Reshaping a minibinder for molybdenum cofactor biosynthesis protein MoaE

The target is MoaE from a Vulcanimicrobiota bacterium, possibly a single domain of it: MNSVLELVDIVYEPIDPGRLEATRRPCDGAAVTFFGRVRGYADDARSIAALSYESYEPMARAELGAIAREARERYGDVNVAIVHRVGDVLPGEISVGIVVSAAHRAAAFDACRYAIEEVKRRAPIWKKERYADGASAWKENSAP

The starting binder has 64 residues: GIKELDKEAVSLYVKIRDLKKEKNPDKKELNRLKKEAAKVLFKIFKIGGKMEIYRLFVRHIFKD

Modelled complex:
Amino acid sequence: MNSVLELVDIVYEPIDPGRLEATRRPCDGAAVTFFGRVRGYADDARSIAALSYESYEPMARAELGAIAREARERYGDVNVAIVHRVGDVLPGEISVGIVVSAAHRAAAFDACRYAIEEVKRRAPIWKKERYADGASAWKENSAP
Amino acid sequence: GIKELDKEAVSLYVKIRDLKKEKNPDKKELNRLKKEAAKVLFKIFKIGGKMEIYRLFVRHIFKD
């Protein structure tokens, strides 16, 4: 019998992939990892200097926890880790990391896809793109 | 204080989330909860001086 190793967190420091990967259980034969990274250029080709992420952390943490629980309810015995960075995140750096581990790959893939889509849809986490020319704009999450 | 406002805001948000999951959610109760959450969030973000984020949050809560 394996205990659930849940990790949901909002952090200001760079996301450590090892922290997420450490949540895998001995019974888990599969893991799926998703990293969202800050792109160097916006869709309109403007050079991105940074993304500034803002959140209301109490609600963001509650929502990440709910998403992790839902993934377990929907896809069975999966272990879900979700960490989102807030504050200024530079091009190339990880803004959100998700690791889902499970006995087999189908559940791991399905739960990971569910988790990232629900984070994008539901979490009260907003980004402001700051461009090299000094302009900025708040951006909504992209469609799937 | 601010800790009590945070607890109230999270409680309302959880109620809103749970109601949205129902097959046929009570729209009047959902709207009531959303309005209540907006009032609590206004107090929180006014204290923190982050009214731009408040407007984003209200848009988020009232999104279908």

The site on the target combines helical residues (P58, M59, A62, E63, A66, R69, E70, R121, R122), strand residues (E54, W126, W138) and loop residues (Y56, A123, P124). The binder meets it with three helices. Every structure and outcome here is computed, and no affinity has been measured. Each step mutates the parent sequence, meaning the best design so far, and is compared with it.

Problem: Is G48K/L56K predicted to weaken or strengthen binding to the target?

Solution: It is predicted to strengthen binding, and the variant becomes the parent sequence. In helix 2, G48 has no steady contact, whereas K48 reaches the target's Y56. In helix 3, K56 lies against the target's W126 and W138, as the leucine does. Lysine's long hydrocarbon stem suits aromatic faces, and replacing glycine may also steady the helix, but this step cannot separate the two mutations.

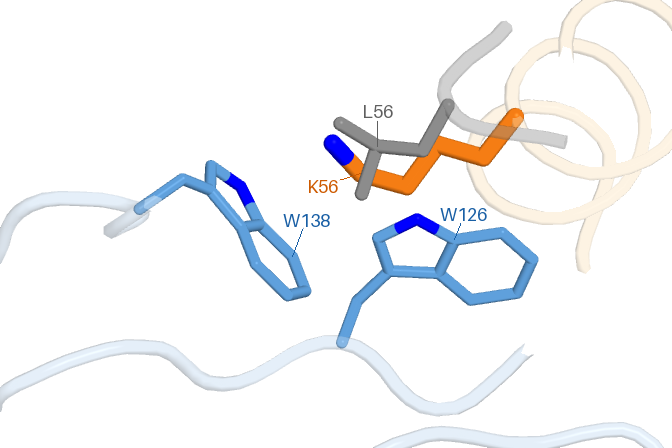
L56K beside the target's W126 and W138, with the old side chain in gray, the new one in orange and target residues in blue. Only one of the repeated predictions is pictured each time, with dashes for its possible hydrogen bonds; some don't hold up in repeat predictions, and the text doesn't count them.

Problem: Would D6G/H60P count as an affinity-maturing change in the model?

Solution: No, predicted affinity erodes badly, and the parent sequence stays. In the parent, D6 of helix 1 hydrogen-bonds to the target's Y56 and rests against Y56 and P58. H60 of helix 3 bonds to the backbone of the target's R122 and touches P124 and W126. The variant cannot be placed reliably, so its contacts are unknown. Glycine and proline both destabilize helices and cannot supply these side-chain bonds, so either could be responsible.

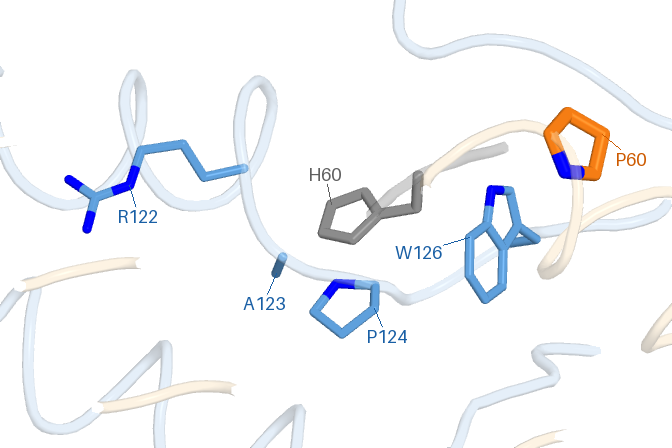
H60P, laid onto the earlier design's pose, with the target's R122, A123, P124 and W126.

Problem: Is R17W neutral as far as predicted binding goes?

Solution: No, it is predicted to be detrimental and is dropped. R17, in helix 1, forms a salt bridge with the target's E63 and touches A66, while sitting near the like charges of R69 and R122. W17 contacts A66 and R122, with neither the bridge nor the repulsion. The bulky indole may fit poorly on this charged patch, although the contacts alone do not establish the cause.

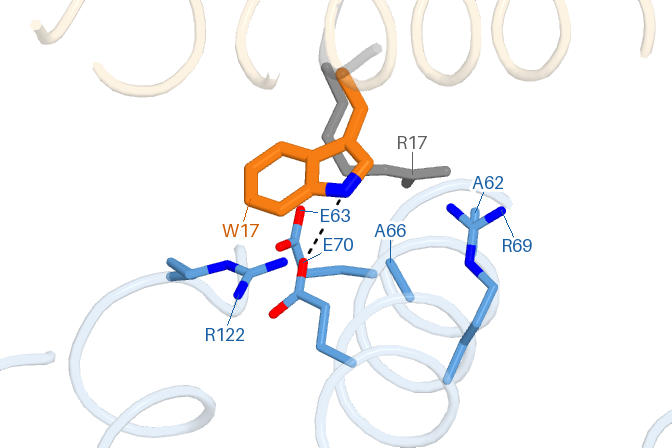
R17W with the target's A62, E63, A66, R69, E70 and R122.

Problem: If the binder carried A9V, would it be expected to hold the target more firmly?

Solution: No, the expected hold is less firm, so A9 stays. Both alanine and valine at this helix 1 position touch the target's Y56, and the contacts show no difference. Plausibly, a branched side chain crowds the ring or sits less comfortably in the helix.

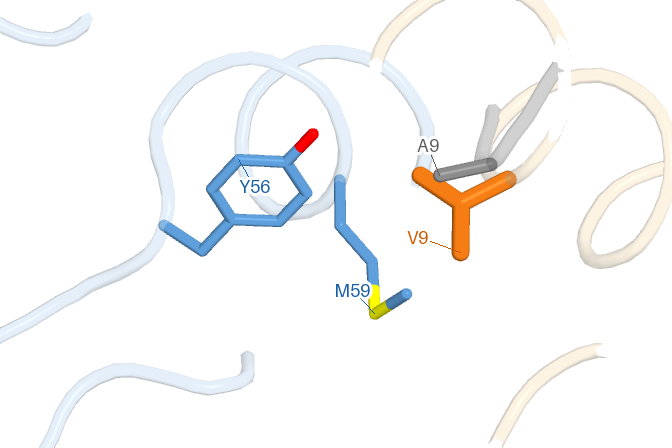
A9V with the target's Y56 and M59.

Problem: Suppose R17N is introduced. What happens to predicted binding?

Solution: Probably little changes, and the parent sequence is kept. N17 replaces the salt bridge with a hydrogen bond to the target's E63, gives up A66 and removes the positive charge near R69 and R122. The binder's H60 also loses its bond to the R122 backbone. Losses and relief from repulsion may cancel, and the salt bridge appears dispensable.

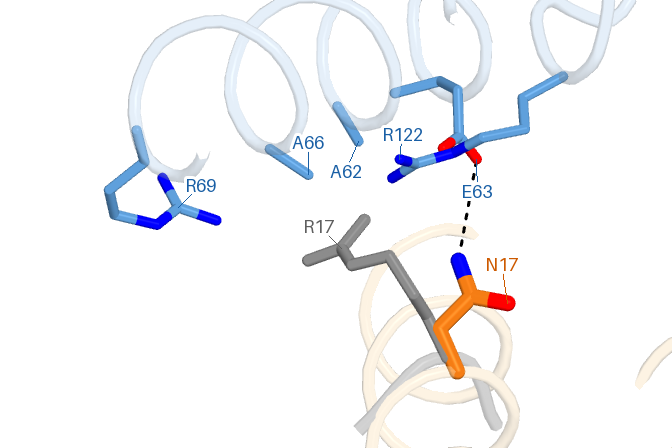
R17N with the target's A62, E63, A66, R69 and R122.

Problem: Does V14Q/F57Y weaken or strengthen modelled binding?

Solution: It weakens modelled binding and is not carried forward. In helix 1, V14 grazes the target's A62, while Q14 finds no steady partner. In helix 3, F57 lies among the target's S55, Y56, M59, P124 and W126, and Y57 keeps all but S55. The binder's Y13 loses its hydrogen bond to the target's E63. A hydroxyl may be awkward in such nonpolar surroundings, but V14Q could equally be the cause.

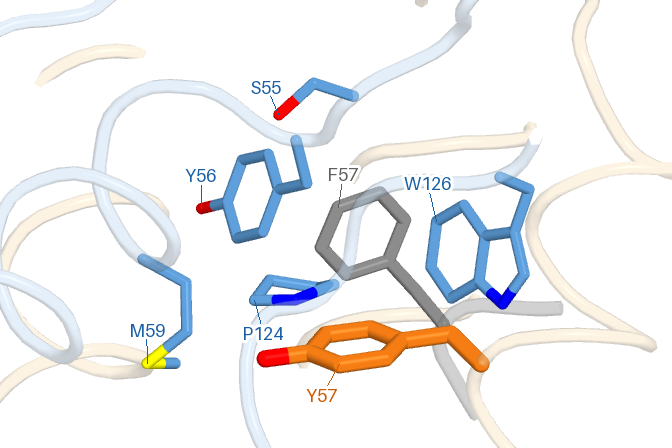
F57Y with the target's S55, Y56, M59, P124 and W126.

Problem: Would A37L/F57A be predicted to mature affinity?

Solution: Yes, predicted affinity matures, and this becomes the parent sequence. L37, in helix 2, brushes the target's M59, which the alanine does not reach. A57 gives up the phenylalanine's broad contact and only skims the target's W126. The binder's I53 gains contact with W126, its K48 leaves the target's Y56, and its R17 is no longer close to the target's R122. Removing the ring may let the helices settle differently, or the leucine may support the bundle. Neither is tested alone.

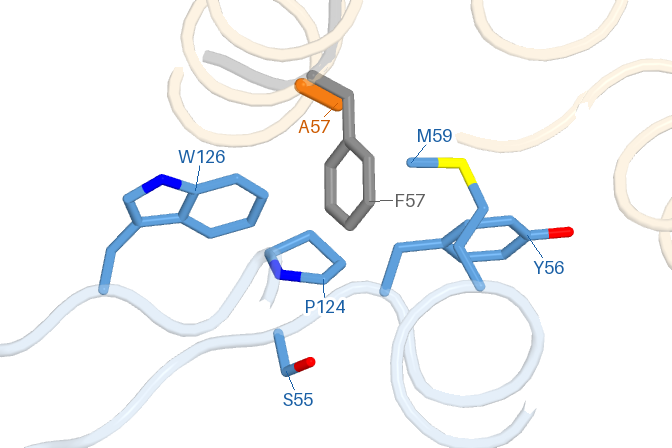
F57A with the target's S55, Y56, M59, P124 and W126.

Problem: Is L5F/L41E a neutral change for computed binding?

Solution: No, it is computed to be strongly detrimental and is discarded. In the parent, L5 of helix 1 only grazes the target's Y56, while L41 of helix 2 sits against Y56 and M59. No trustworthy bound arrangement emerges for the variant. A carboxylate forced onto that hydrophobic surface is the likelier culprit, though F5 may contribute.

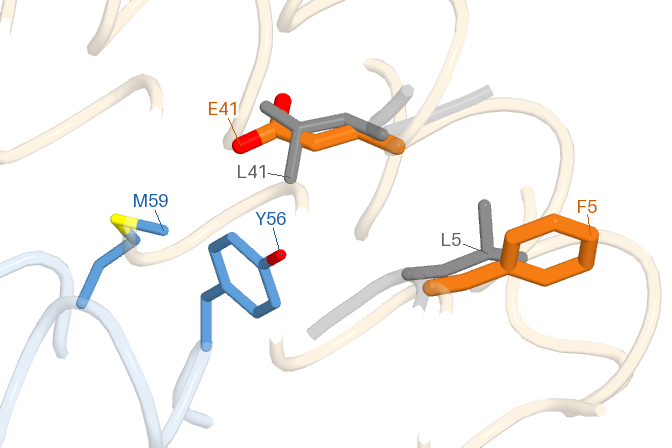
L41E and L5F with the target's Y56 and M59.

Problem: With F62W, would the binder be predicted to hold on more firmly?

Solution: No, the predicted hold is about as firm as before, and F62 stays. Neither ring at this helix 3 position makes steady contact with the target, which probably explains the indifference. The binder's R17 returns to the vicinity of the target's R122 at no evident cost.

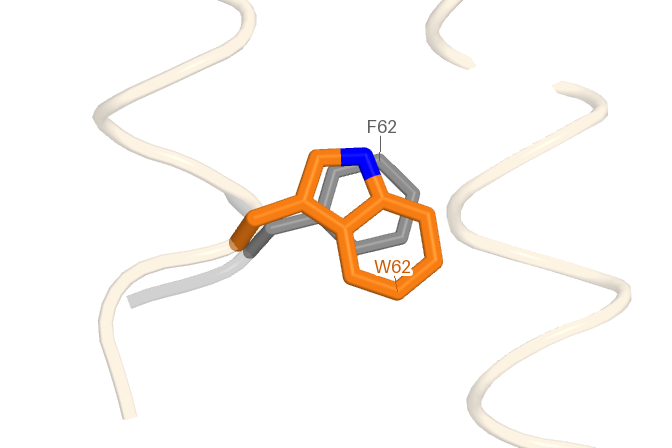
F62W, with no target residue close enough to be drawn.

Problem: Suppose the binder receives K34R. How does its modelled binding respond?

Solution: Modelled binding improves, and the variant becomes the parent sequence. Neither lysine nor arginine at this helix 2 position touches the target steadily. Elsewhere, the binder's I61 gains contact with the target's M59, while H60 loses its packing against the target's R122 and R17 comes near that same arginine. The effect is presumably indirect, and these shifts do not clearly explain it.

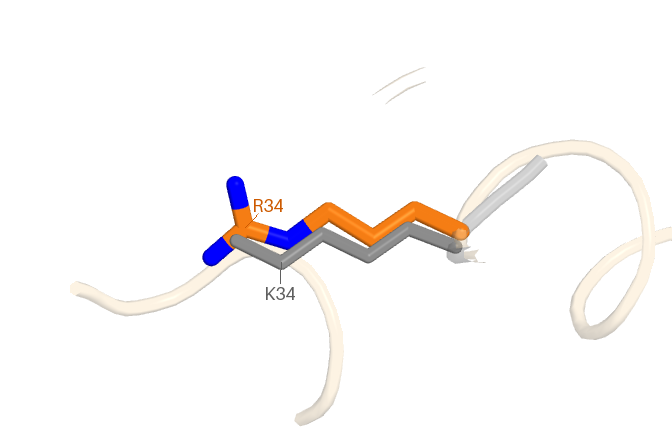
K34R, with no target residue near enough to be shown.

Problem: Is K56L expected to weaken or strengthen binding?

Solution: Neither, as predicted binding holds steady, and K56 is retained. The restored leucine covers the target's W126 and W138 just as lysine does. The binder's A57 gains contact with W126, and its I61 leaves the target's M59. Hydrocarbon contact therefore seems to matter more here than charge. This hints that G48K drives the first step's gain, although the background has since changed.

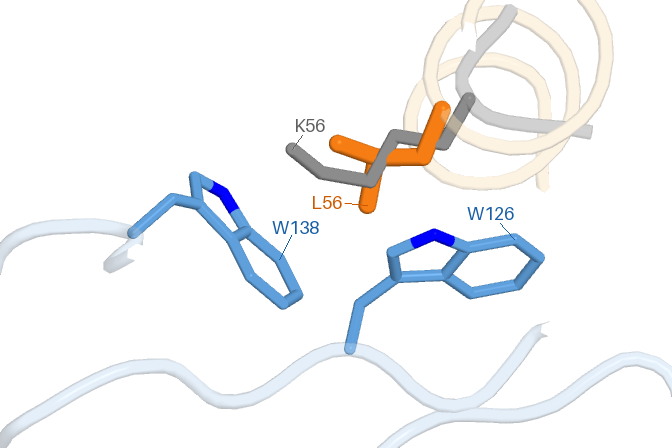
K56L with the target's W126 and W138.

Problem: Would L5Y/Y13Q be an affinity-maturing change, by prediction?

Solution: No, predicted affinity stays flat, and the parent sequence stands. Y5 grazes the target's Y56 as L5 does. Also in helix 1, Y13 lies against the target's M59 and E63 and hydrogen-bonds to E63. Q13 keeps that bond and the M59 contact, and adds a bond to the M59 backbone. The binder's L37, A57 and H60 gain contact with the target's M59, W126 and R122 respectively, while I61 loses M59. Glutamine's stem and polar tip appear able to do the tyrosine's job.

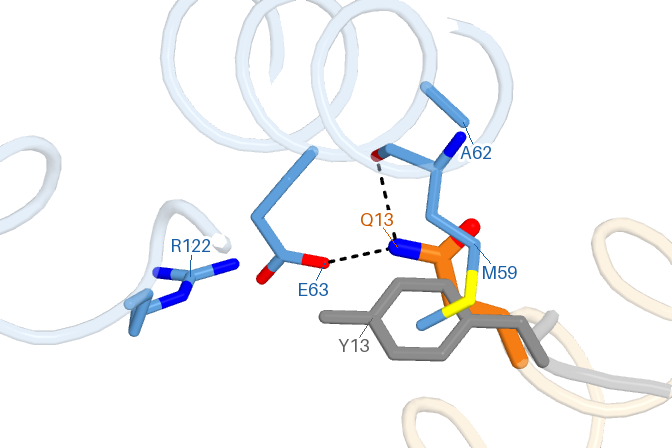
Y13Q with the target's M59, A62, E63 and R122.

Problem: Is V10H/R17Y neutral for predicted binding?

Solution: No, the prediction is detrimental, and both mutations are dropped. V10, in helix 1, nestles against the target's P58, whereas H10 only skims P58 and A62. Y17 keeps the target's A66 and trades the E63 salt bridge for a hydrogen bond to E70. The binder's Y13 gains the target's A62, and H60 loses its bond to the R122 backbone. Looser packing at P58 is a plausible cause, but the pair is not separated.

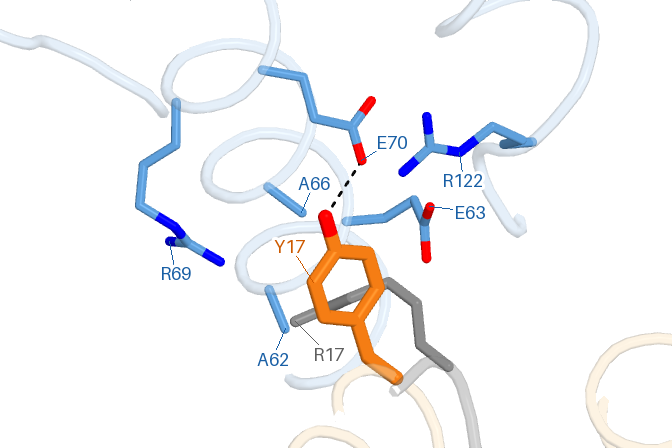
R17Y with the target's A62, E63, A66, R69, E70 and R122.

Problem: Given R17F, would the modelled binder grip the target more firmly?

Solution: No, the modelled grip is about the same, so R17 remains. F17 keeps only the target's A66, shedding both the salt bridge and the nearby repulsion, and H60 again loses its backbone bond. Since asparagine and phenylalanine are both tolerated, tryptophan's penalty more likely reflects its size than the lost bridge. Suspicion in the previous step also shifts toward V10H, though tyrosine's hydroxyl is not cleared.

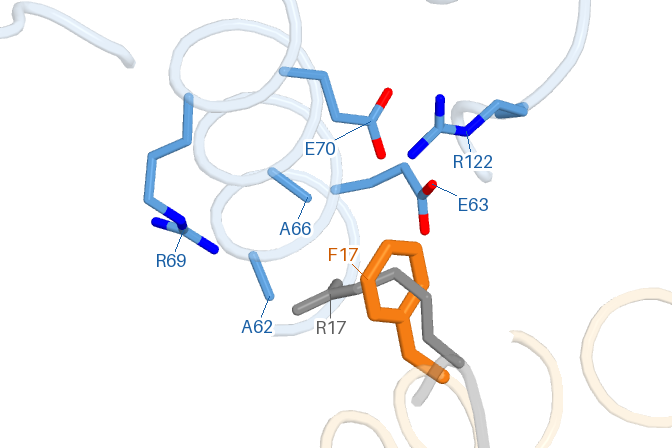
R17F with the target's A62, E63, A66, R69, E70 and R122.

Problem: Suppose D6A/V10I is introduced. What becomes of predicted binding?

Solution: Predicted binding weakens sharply, and the parent sequence is kept. A6 loses the hydrogen bond to the target's Y56 and the contact with P58, retaining just a glancing touch on Y56. I10 meets P58 as valine does. The binder's A9 and I61 come away from the target's Y56 and M59 respectively. The missing aspartate is the more obvious explanation, although isoleucine's extra bulk could also displace helix 1.

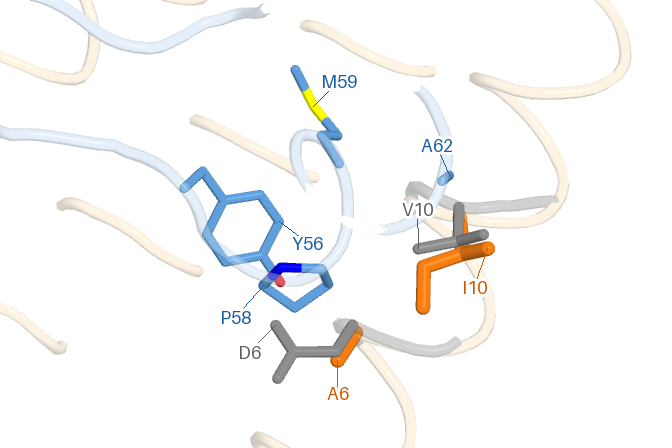
D6A and V10I with the target's Y56, P58, M59 and A62.

Problem: Does D6E/A57Y weaken or strengthen computed binding?

Solution: It greatly weakens computed binding and is not adopted. E6 touches the target's Y56 but loses the hydrogen bond and the P58 contact. Y57 goes from alanine's light touch on W126 to contact with the target's Y56, M59, P124 and W126, and bonds to the backbones of Y56 and P124. The binder's K48 regains the target's Y56, while A9 and I61 lose Y56 and M59 respectively. Glutamate may be too long for aspartate's bond, or the ring may wedge the helices out of place. Either way, added contacts do not ensure a better prediction.

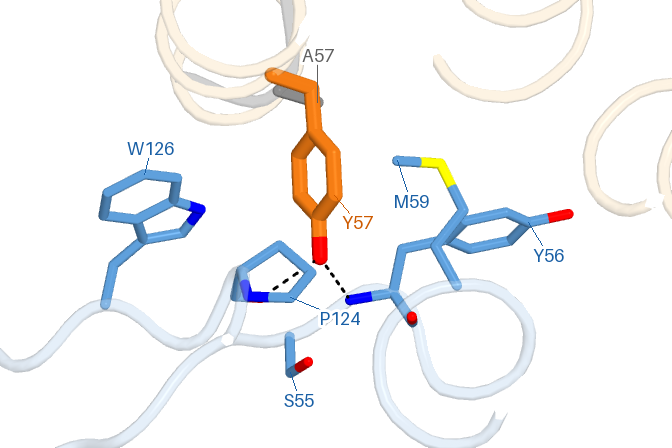
A57Y with the target's S55, Y56, M59, P124 and W126.

The best design carries K34R/A37L/G48K/L56K/F57A. It is predicted to bind far better than the starting binder, with a confidently modelled interface: GIKELDKEAVSLYVKIRDLKKEKNPDKKELNRLRKELAKVLFKIFKIKGKMEIYRKAVRHIFKD

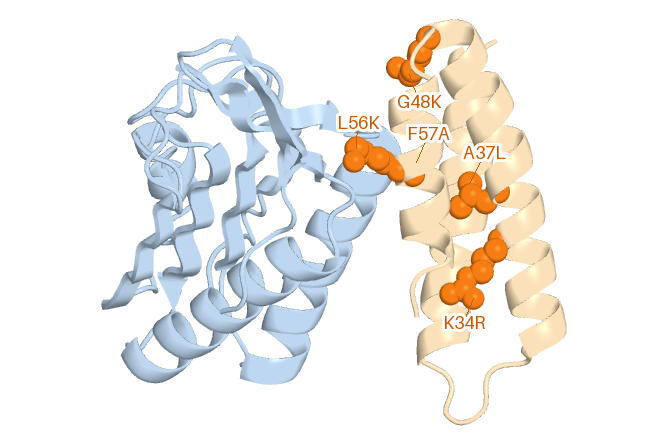
The whole final complex, with the target in pale blue, the binder in pale orange and the side chains that differ from the start as orange spheres.

The predictions favor a binder that surrounds the target's Y56, P58 and M59. That means aspartate at binder position 6 for the hydrogen bond, a small alanine at 9, a compact valine at 10, and hydrophobic L41, I44, F45 and I61. Every variant that replaces D6 fares far worse, although each also carries another mutation. Position 13 accepts tyrosine or glutamine, which can both touch M59 and bond to E63.

The target's W126 and W138 are covered by the binder's E52, I53, K56 and H60, with leucine serving equally well at 56. At the edges, the binder's K21 and K50 pair with the target's E70 and E54, though neither is varied here. Position 17 tolerates arginine, asparagine or phenylalanine. R34, L37, K48 and A57 arrive in favorable steps despite having little or no final contact with the target, and only R34 is shown to help on its own.

The predictions argue against valine at 9 and tryptophan at 17. From paired mutations, they also caution against losing D6, and against histidine at 10, a negative charge at 41, tyrosine at 57 and proline at 60.